# Reading a Helical Minibinder Against a Mobile Element Protein

The target is a mobile element protein from Mycoplasmatota, and the sequence shown may be one domain of it.

Target sequence: MIKLVTLSAKNDRHTLSINNFKINLNLSDSWTKIDNFGICSYKNVLCNFEKGNKQYFLIFDSLFIQSNKNEINLFYREKVHTYVQDDKNKKGVKVLDKKYKEMNKELFKVSFNSLFNNKLVAKKEELKWEIFKLKAQVYFSLFENEEVWN

Starting binder, the first baseline: SKKEKEIEKLVEEAVKEFDELYEKLMKEIERRKKEGLTKENKKKILKKADEFIDKAFEIRDKLEEEIIKRFGPENAFQVIDAFFDAQGGKID

A model of the two together, with the target as the first chain:
């Protein structure tokens, strides 16, 4: 049992009792368990943990993690995106996959246009963040859900 | 596993086709840069980039179709993900 504290730069705070906090940077089948004392930061990260008998997922565009044996503190800039897994919702995953493909094509277009317009660098980074969220959702069958806070 | 190696091989073949198209595009961009980056030459470069993007996504669609045919639709995301991971940084 681990105390999870989430705190945004805008002072939104949550405190939860959880198990098995782990992160995924490359959105693969390989997860990194956070169970040692440490401080780390990540850009674009998927988190997973158990609360009660349910699995919950968080996705952050920028995350600072401070951990010890009994407590994990997550510091982030804005609202956290919260999800549950639903492997049976094949239609929902197909919709997400279509959006993922469309955004990747847009990223390619913006990348080429940025050769001549450096104002598009911010747009390119925004697309990369949206694509990360969609990739995580498609690969792990994740759907937005705020119940984790209840 | 044998399936994962076959998918990887198919992705490598698609990446090779992509690289050939990308190299051709970059050579044309460099040639037009040496001619001068007039408004017209920039427009022509972007038009060629759009054509490249269309062809690149045809490669992706063909690869996805082959994976679905050989291994079923449940493996299609693995193909798309591997293609984008391999190619996503090259255009920067």
């Amino acid at each position: 049992m681990i105390k999870l504290v989430t705190l945004s730069a805008k002072n939104d705070r949550h405190t939860l009792s959880i198990n098995n906090f782990k992160i995924n940077l490359n959105l693969s089948d390989s997860w990194t368990k956070i169970d040692n004392f440490g401080i780390c930061s990540y850009k674009n990260v998927l988190c997973n943990f158990e609360k009660g008998n349910k699995q919950y997922f968080l996705i952050f565009d920028s995350l600072f993690i401070q951990s010890n044996k009994n407590e994990i503190n997550l510091f982030y800039r804005e609202k956290v995106h919260t999800y549950v897994q639903d492997d049976k919702n094949k239609k929902g995953v197909k919709v997400l996959d279509k959006k993922y493909k469309e955004m990747n094509k847009e990223l390619f277009k913006v990348s080429f246009n940025s050769l001549f317009n450096n104002k598009l660098v911010a747009k390119k980074e925004e697309l990369k963040w949206e694509i990360f969220k969609l990739k995580a959702q498609v690969y792990f069958s994740l759907f937005e859900n705020e119940e984790v806070w209840n | 596993s044998k399936k994962e190696k076959e998918i990887e091989k198919l992705v490598e073949e698609a990446v090779k086709e992509f690289d050939e198209l990308y190299e051709k595009l970059m050579k044309e961009i460099e040639r037009r840069k040496k001619e001068g980056l007039t408004k017209e030459n920039k427009k022509k470069i972007l038009k060629k980039a759009d054509e490249f993007i269309d062809k690149a996504f045809e490669i992706r669609d063909k690869l996805e179709e082959e994976i679905i045919k050989r291994f079923g639709p449940e493996n299609a995301f693995q193909v798309i993900d591997a293609f984008f991971d391999a190619q996503g940084g090259k255009i920067d």

Every structure and every binding outcome below is computed, a model's reasonable guess and not a measurement.

## Helices 2 and 3 along the target's phenylalanines

Design 1 combines Lys42Gly and Phe57Leu, both in binder helix 2. In the baseline, Lys42 packs against the target's Phe116, and Phe57 lies against the target's Asn104, Lys105 and Phe108. Is it true, as a colleague thinks, that this design binds the target more poorly than the baseline?

Result: Yes, the colleague is right; predicted binding is far worse, and the baseline stays. The model no longer settles on a reliable placement for either new residue. Glycine has no side chain to offer Phe116, and leucine is smaller than phenylalanine and not aromatic, so lost packing is a likely cause. The pair cannot be split into separate effects.

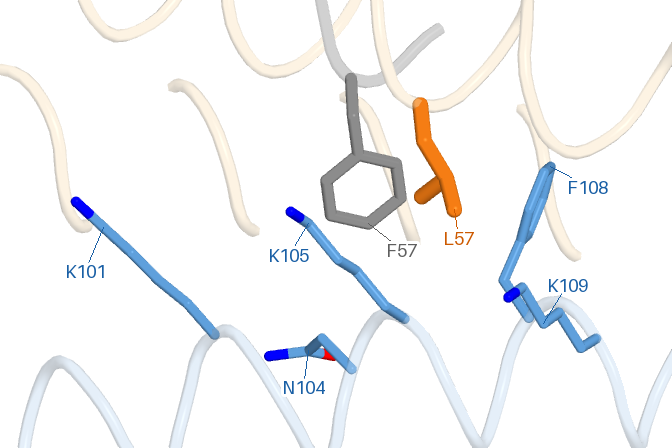
Close-up of Phe57Leu, with the old side chain gray, the new one orange, and the target's Lys101, Asn104, Lys105, Phe108 and Lys109 in blue. Throughout, dashed lines are the polar contacts of just the one model drawn; only those that persist from model to model count as bonds in the text.

Design 2 carries Asp81Ser and Gly88Gln, both in binder helix 3. Asp81 forms a salt bridge with the target's Lys135, while Gly88 has no steady contact with the target. Compared with the baseline, does this design improve binding?

Result: Yes, binding is predicted to improve by a large margin, and this design becomes the baseline. Ser81 makes only faint contact with the target's Tyr100 and Lys135. Gln88 packs against the target's Leu107 and Phe108 and hydrogen-bonds to Ser111. Nearby, the binder's Gln78 gains a hydrogen bond to the backbone of the target's Leu27. A plausible reason is that glutamine supplies contacts glycine cannot, though the share owed to Asp81Ser is unknown.

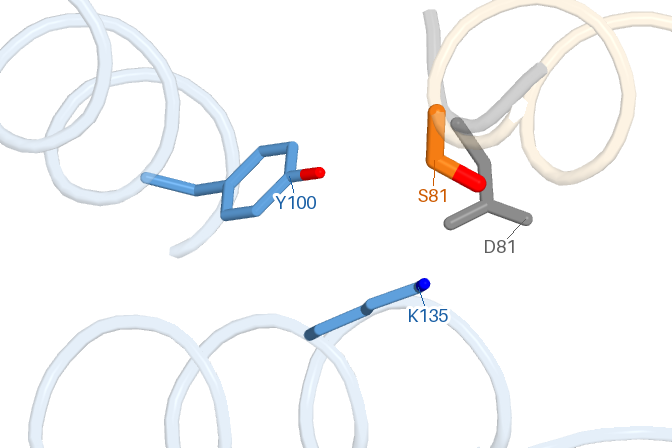
Close-up of Asp81Ser with the target's Tyr100 and Lys135.

Design 3 brings Leu46Trp and Phe52Leu, both in helix 2. Leu46 packs on the target's Phe112, Asn113 and Phe116, and Phe52 packs on Phe112. Keep or toss, binding-wise?

Result: Toss; binding is predicted to worsen, and the baseline stays. Trp46 still reaches Asn113 and Phe116 but not Phe112, and Leu52 has no steady contact. The binder's Leu37 and Lys42 also come away from the target's Phe116, and Asp54 loses its salt bridge with Lys105. The likely weakness is thinner cover over Phe112, which both mutated positions used to touch.

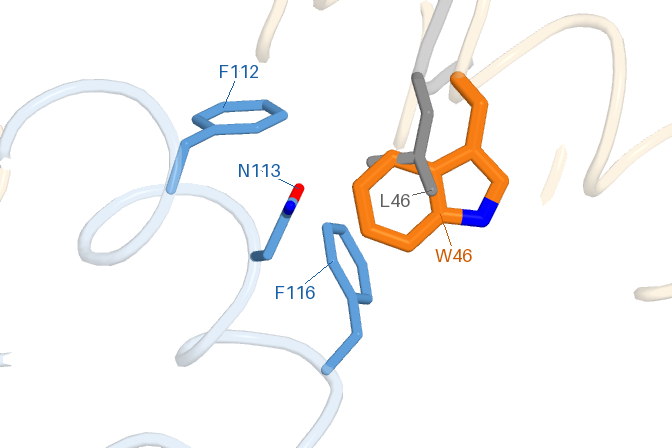
Close-up of Leu46Trp with the target's Phe112, Asn113 and Phe116.

Design 4 joins Phe52Gly and Phe57Val. In the baseline, Phe52 packs on the target's Phe112, and Phe57 on the target's Asn104 and Lys105. How do these mutations rate as a modification to the binder's binding?

Result: Harmful, most likely; the model expects worse binding, and the baseline stays. Gly52 touches nothing steadily, and Val57 keeps only Lys105. The binder's Phe84, Gln87 and Ile91 pick up new contacts, but Phe18, Leu37 and Lys42 lose theirs. Two large aromatic side chains have been cut down at once, which probably costs more packing than the neighbors recover.

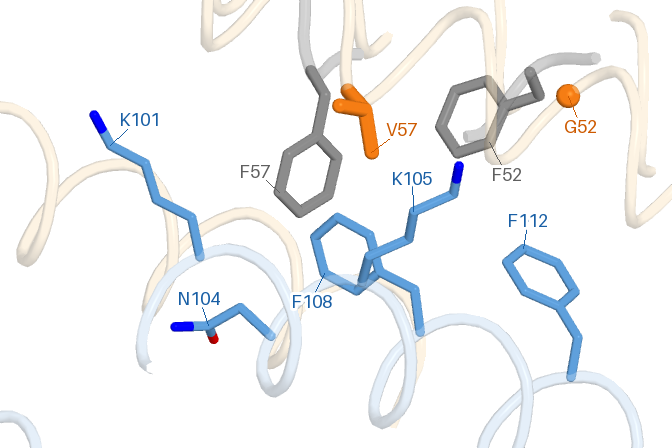
Close-up of Phe57Val and Phe52Gly with the target's Lys101, Asn104, Lys105, Phe108 and Phe112.

## Around the target's Lys101, Lys135 and Tyr139

Design 5 pairs Ala56Ile in helix 2 with Gln78Pro in helix 3. Ala56 has no steady contact. Gln78 packs on the target's Tyr139 and hydrogen-bonds to the backbone of its Leu27. Is the colleague right this time that the design binds more poorly than the baseline?

Result: No, it is predicted to bind more strongly, and it becomes the baseline. Ile56 now packs on the target's Phe108. Pro78 keeps Tyr139 but gives up the hydrogen bond. At the target's Lys101, the binder's Asp61 gains a salt bridge while Glu64 loses one. The larger, greasy isoleucine probably helps by covering Phe108, but the proline's part is not isolated.

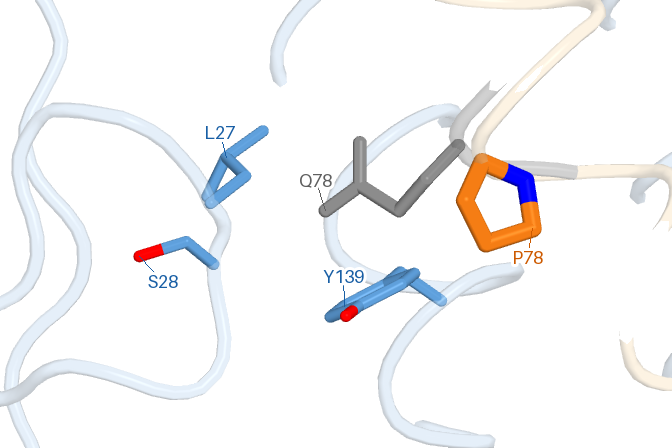
Close-up of Gln78Pro with the target's Leu27, Ser28 and Tyr139.

Design 6 has Ile56Leu and Ser81His. Ile56 packs on the target's Phe108, and Ser81 lightly meets the target's Tyr100 and Lys135. Set beside the baseline, does this design improve binding?

Result: No, binding is predicted to decline sharply, and the baseline stays. Leu56 still packs on Phe108, and His81 packs on Lys135. Meanwhile the binder's Phe77 loses its contact with that same lysine, and Glu64 replaces Asp61 as the salt-bridge partner of the target's Lys101. The bulkier histidine may disturb Phe77, but these contacts don't fully explain so large a drop.

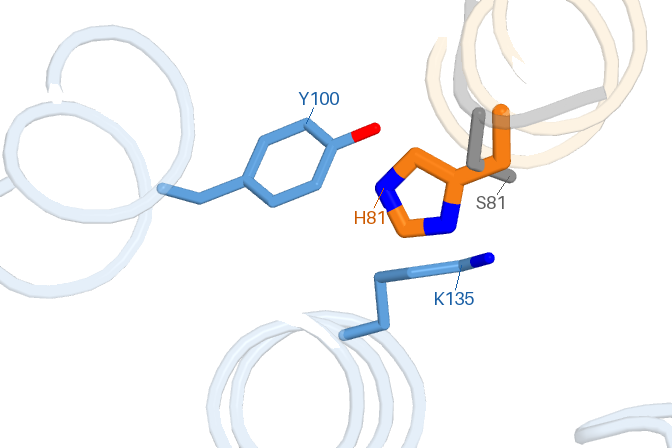
Close-up of Ser81His with the target's Tyr100 and Lys135.

Design 7 combines Phe52Ala in helix 2 with Asp85Tyr in helix 3. Phe52 packs on the target's Phe112, and Asp85 forms a salt bridge with the target's Lys135. Keep or toss?

Result: Toss; binding is predicted to be far worse, and the baseline stays. Neither new residue has a placement the model trusts, so there are no new contacts to read. Alanine is much smaller than phenylalanine, and tyrosine lacks the negative charge that paired with Lys135. Either loss could matter, and this design doesn't separate them.

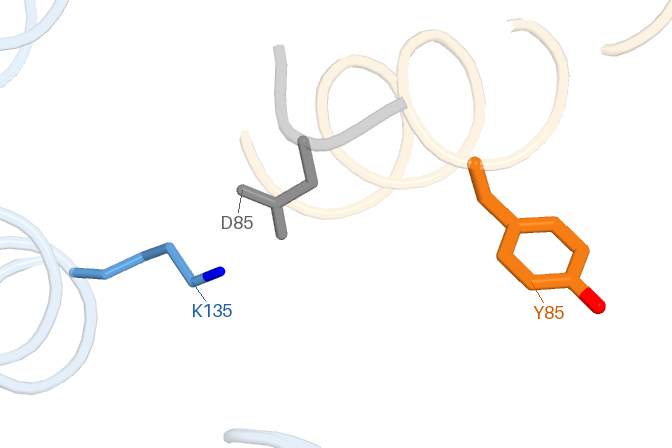
Close-up of Asp85Tyr, the variant laid onto the earlier design's pose, with the target's Lys135.

Design 8 carries Glu8Lys in helix 1 and Arg60Ala in helix 2. Glu8 has no steady contact. Arg60 packs on the target's Lys101, placing two positive charges close together. How does the pair rate for binding?

Result: Beneficial, most likely; binding is predicted to be better, and this design becomes the baseline. Neither Lys8 nor Ala60 steadily touches the target. The binder's Glu64 regains its salt bridge with Lys101, although Ile56, Phe57 and Asp61 each lose a contact. Relief from the like charge at Lys101 is a reasonable explanation, with any effect of Glu8Lys left open.

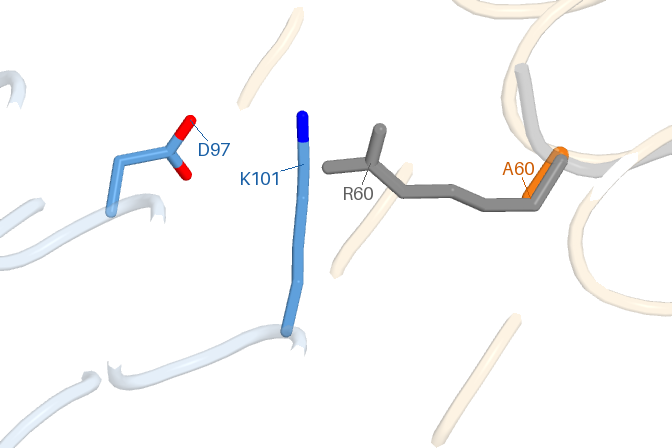
Close-up of Arg60Ala with the target's Asp97 and Lys101.

## The inner face of helix 2 and its Glu64 end

Design 9 pairs Ile53Glu with Glu64Trp. Ile53 packs on the target's Lys105, Phe108, Lys109 and Phe112. Glu64 forms a salt bridge with the target's Lys101 but also sits near the like-charged Asp97. Does this one, as the colleague suspects, bind more poorly than the baseline?

Result: Yes, the suspicion holds; predicted binding is far worse, and the baseline stays. Glu53 gains a hydrogen bond to the backbone of Lys109 but loses Phe112. Trp64 packs on Lys101 without a salt bridge. A charged side chain is probably a poor substitute for isoleucine among phenylalanines, though the tryptophan may contribute too.

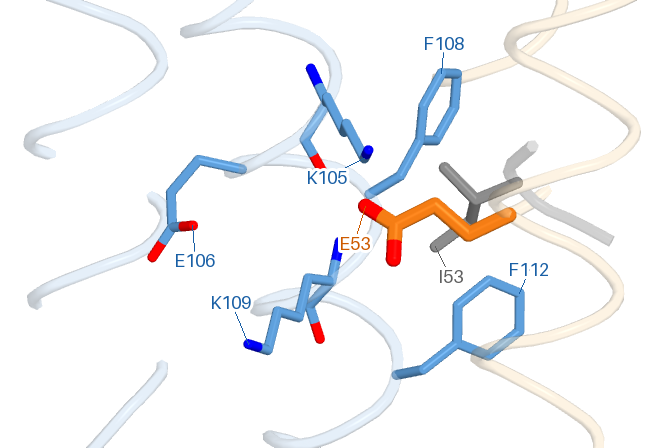
Close-up of Ile53Glu with the target's Lys105, Glu106, Phe108, Lys109 and Phe112.

Design 10 has Phe57Gln and Pro78Ala. Phe57 packs on the target's Asn104, Lys105 and Phe108, and Pro78 on the target's Tyr139. Is binding improved over the baseline?

Result: No, binding is predicted to decline, and the baseline stays. Gln57 holds on to Lys105 alone, and Ala78 just grazes Tyr139. The polar glutamine likely gives up the aromatic packing on Phe108, while the smaller alanine may add to the loss.

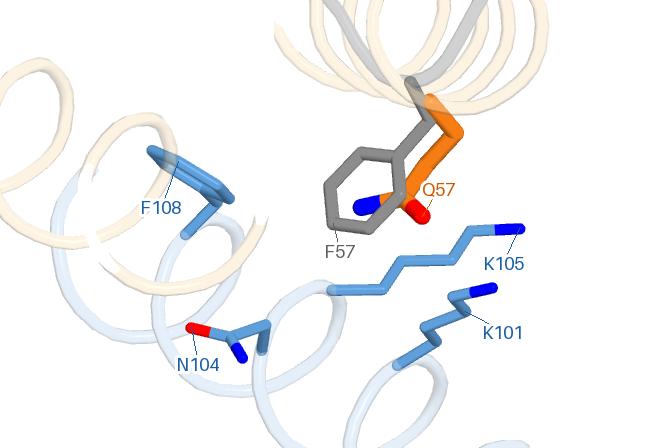
Close-up of Phe57Gln with the target's Lys101, Asn104, Lys105 and Phe108.

Design 11 joins Ala49Tyr and Phe57His. Ala49 packs on the target's Phe112, and Phe57 covers the target's Asn104, Lys105 and Phe108. Keep it or toss it?

Result: Toss; the model predicts far worse binding, and the baseline stays. Tyr49 gains packing on Phe108 and a hydrogen bond to that residue's backbone, while His57 loses Phe108. The binder's Leu25 leaves Phe112, and Leu37 and Lys42 leave Phe116. The big tyrosine may push its neighbors out of place, so local gains need not mean a better interface.

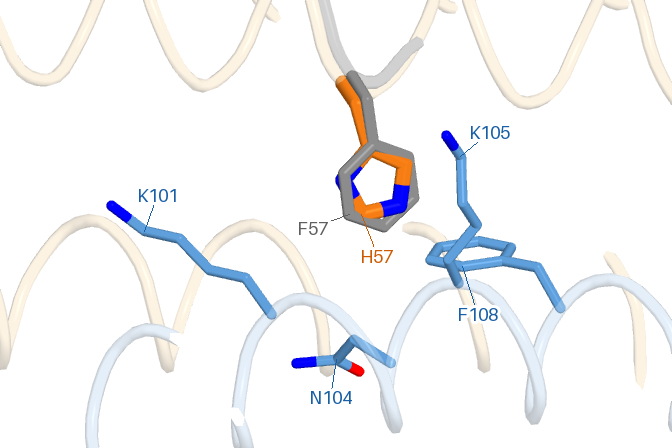
Close-up of Phe57His with the target's Lys101, Asn104, Lys105 and Phe108.

Design 12 combines Glu64Tyr with Phe77Thr in helix 3. Glu64 bridges to the target's Lys101, near Asp97. Phe77 packs on the target's Tyr100, Lys135, Val138 and Tyr139. How would you rate these mutations for binding?

Result: Harmful, most likely; predicted binding falls a long way, and the baseline stays. Tyr64 and Thr77 each hydrogen-bond to Asp97, and the binder's Ser81 gains several hydrogen bonds. Thr77, however, loses Tyr100 and Lys135. The small, polar threonine probably cannot replace phenylalanine's broad packing, whatever Glu64Tyr adds or subtracts.

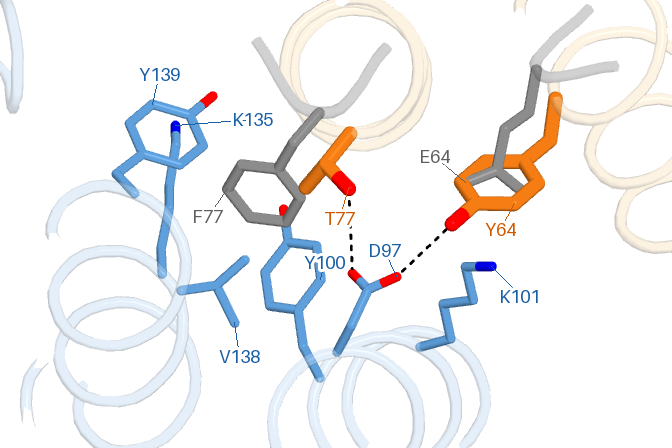
Close-up of Phe77Thr and Glu64Tyr with the target's Asp97, Tyr100, Lys101, Lys135, Val138 and Tyr139.

Design 13 brings Ile53Leu and Glu64Leu. Ile53 packs on the target's Lys105, Phe108, Lys109 and Phe112, and Glu64 has its salt bridge with the target's Lys101. Would the colleague be right to call this a poorer binder than the baseline?

Result: Yes; binding is predicted to be far worse, and the baseline stays. Leu53 keeps all its partners except Lys105, and Leu64 scarcely meets Lys101. Losing the negative charge at position 64 is one likely cost, but the contacts alone don't account for the size of the fall.

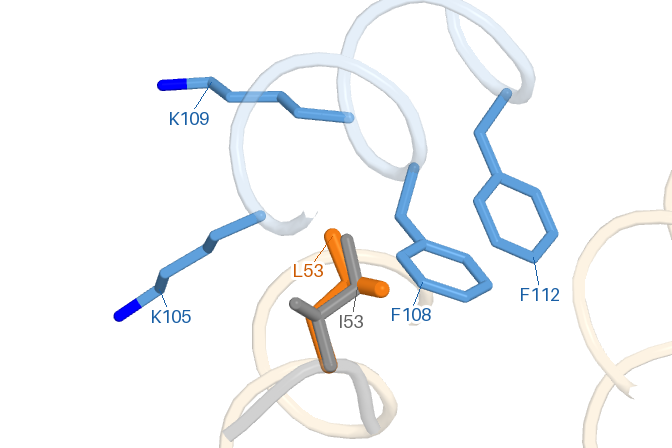
Close-up of Ile53Leu with the target's Lys105, Phe108, Lys109 and Phe112.

Design 14 pairs Ala49Leu with Glu64Lys. Ala49 packs on the target's Phe112, and Glu64 bridges to the target's Lys101. Does binding improve on the baseline?

Result: No, binding is predicted to be worse, and the baseline stays. Leu49 still packs on Phe112, and Lys64 now forms a salt bridge with Asp97. The binder's Asp61 takes up Lys101, but Lys42 and Ile45 lose Phe116, and Leu46 loses Phe112. The larger leucine may disturb this neighboring packing; the effect of the charge swap is unclear.

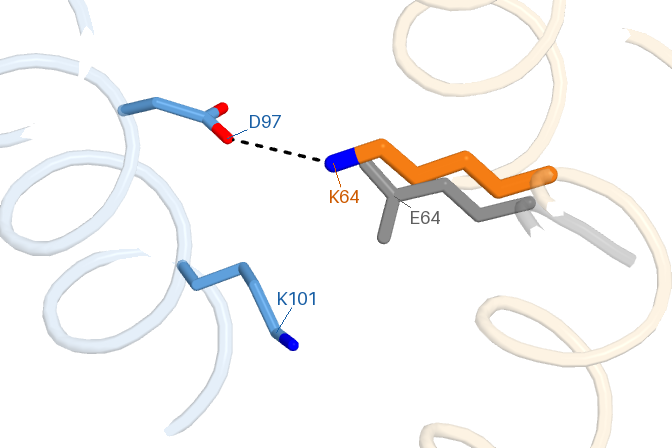
Close-up of Glu64Lys with the target's Asp97 and Lys101.

## Helices 2 and 3 together

Design 15 has Ile53Met and Gln88Asn. Ile53 packs on the target's Lys105, Phe108, Lys109 and Phe112. Gln88 packs on the target's Leu107 and Phe108 and hydrogen-bonds to Ser111. Keep or toss?

Result: Toss; binding is predicted to worsen, and the baseline stays. Met53 retains only the two phenylalanines, while Asn88 keeps every contact glutamine had. The binder's Lys42 and Leu46 also lose contacts around Phe116. That makes Ile53Met the likelier source of trouble, though not a proven one.

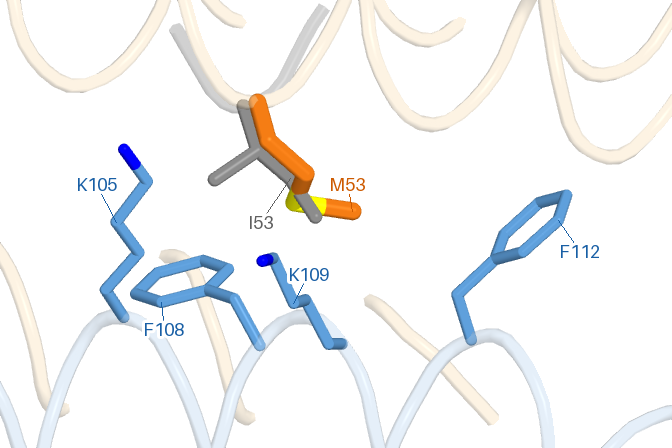
Close-up of Ile53Met with the target's Lys105, Phe108, Lys109 and Phe112.

Design 16 carries Phe77Asp and Pro78Gln. Phe77 packs on the target's Tyr100, Lys135, Val138 and Tyr139, and Pro78 on Tyr139. What is the rating for binding?

Result: Harmful, most likely; predicted binding is far worse, and the baseline stays. Asp77 keeps only Val138 and sits close to the target's Asp97, while Gln78 still packs on Tyr139. Lost aromatic packing, with two negative charges near each other, is the likeliest explanation.

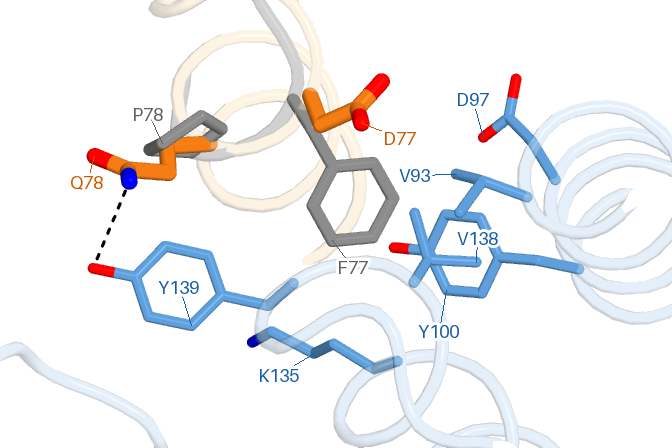
Close-up of Phe77Asp and Pro78Gln with the target's Val93, Asp97, Tyr100, Lys135, Val138 and Tyr139.

Design 17 joins Glu64Tyr and Phe84Tyr. Glu64 bridges to the target's Lys101, and Phe84 packs on the target's Tyr100, Asn104 and Phe108. Is it true that this design binds more poorly than the baseline?

Result: No, binding is predicted to be comparable, and the baseline stays. Tyr64 hydrogen-bonds to Asp97, and Tyr84 keeps Tyr100 and Asn104 but loses Phe108. The binder's Asp61 gains a salt bridge with Lys101, which may offset the one Glu64 gave up.

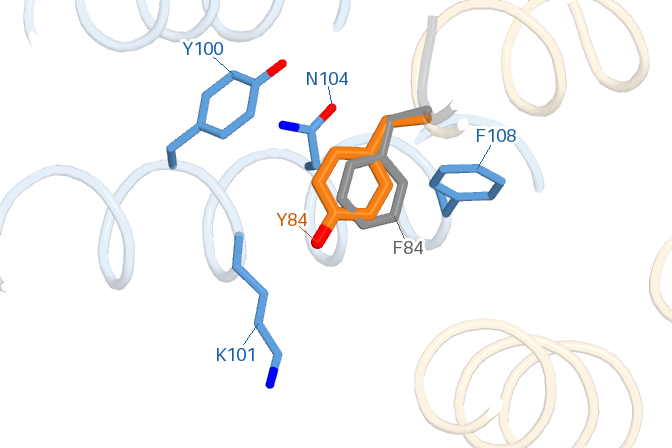
Close-up of Phe84Tyr with the target's Tyr100, Lys101, Asn104 and Phe108.

## What this target wants from a binder

The overall best is design 8, predicted to bind far better than the start. It carries Glu8Lys, Ala56Ile, Arg60Ala, Gln78Pro, Asp81Ser and Gly88Gln.

Final binder sequence: SKKEKEIKKLVEEAVKEFDELYEKLMKEIERRKKEGLTKENKKKILKKADEFIDKIFEIADKLEEEIIKRFGPENAFPVISAFFDAQQGKID

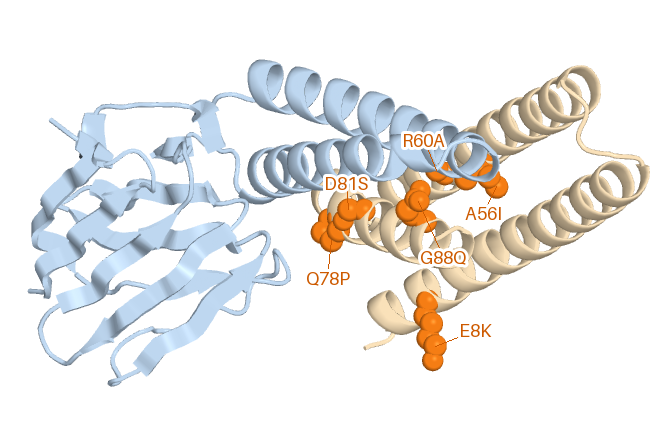
The whole final complex, with the target pale blue, the binder pale orange, and the side chains that differ from the start as orange spheres.

The predictions favor large aromatic side chains at binder positions 52, 57 and 77, facing the target's Phe112, its Asn104 to Phe108 stretch, and its Tyr100 and Tyr139 region. Every replacement tried there sits in a design that fell, always alongside a second mutation. Position 84 may accept phenylalanine or tyrosine.

Isoleucine is favored at 53, where glutamate, leucine and methionine all came with losses, and at 56, where leucine did. Leucine at 46 and a small alanine at 49 also look preferable to the bulkier residues tried.

For the target's lysines, the predictions favor acidic partners: Asp85 for Lys135, and Glu64 or Asp61 for Lys101. Position 64 is less certain, since tyrosine there appears in one design on a par with the baseline and in another far below it. Near Lys101, a positive charge at position 60 is best avoided.

In helix 3, glutamine at 88 and serine at 81 arrived together in a strong gain, so their shares are unknown; histidine at 81 came with a large loss. Proline at 78 is favored more tentatively. Above all, a new contact is not enough: several designs gained hydrogen bonds or salt bridges and were still predicted to bind worse, often as packing on the target's aromatic residues was lost.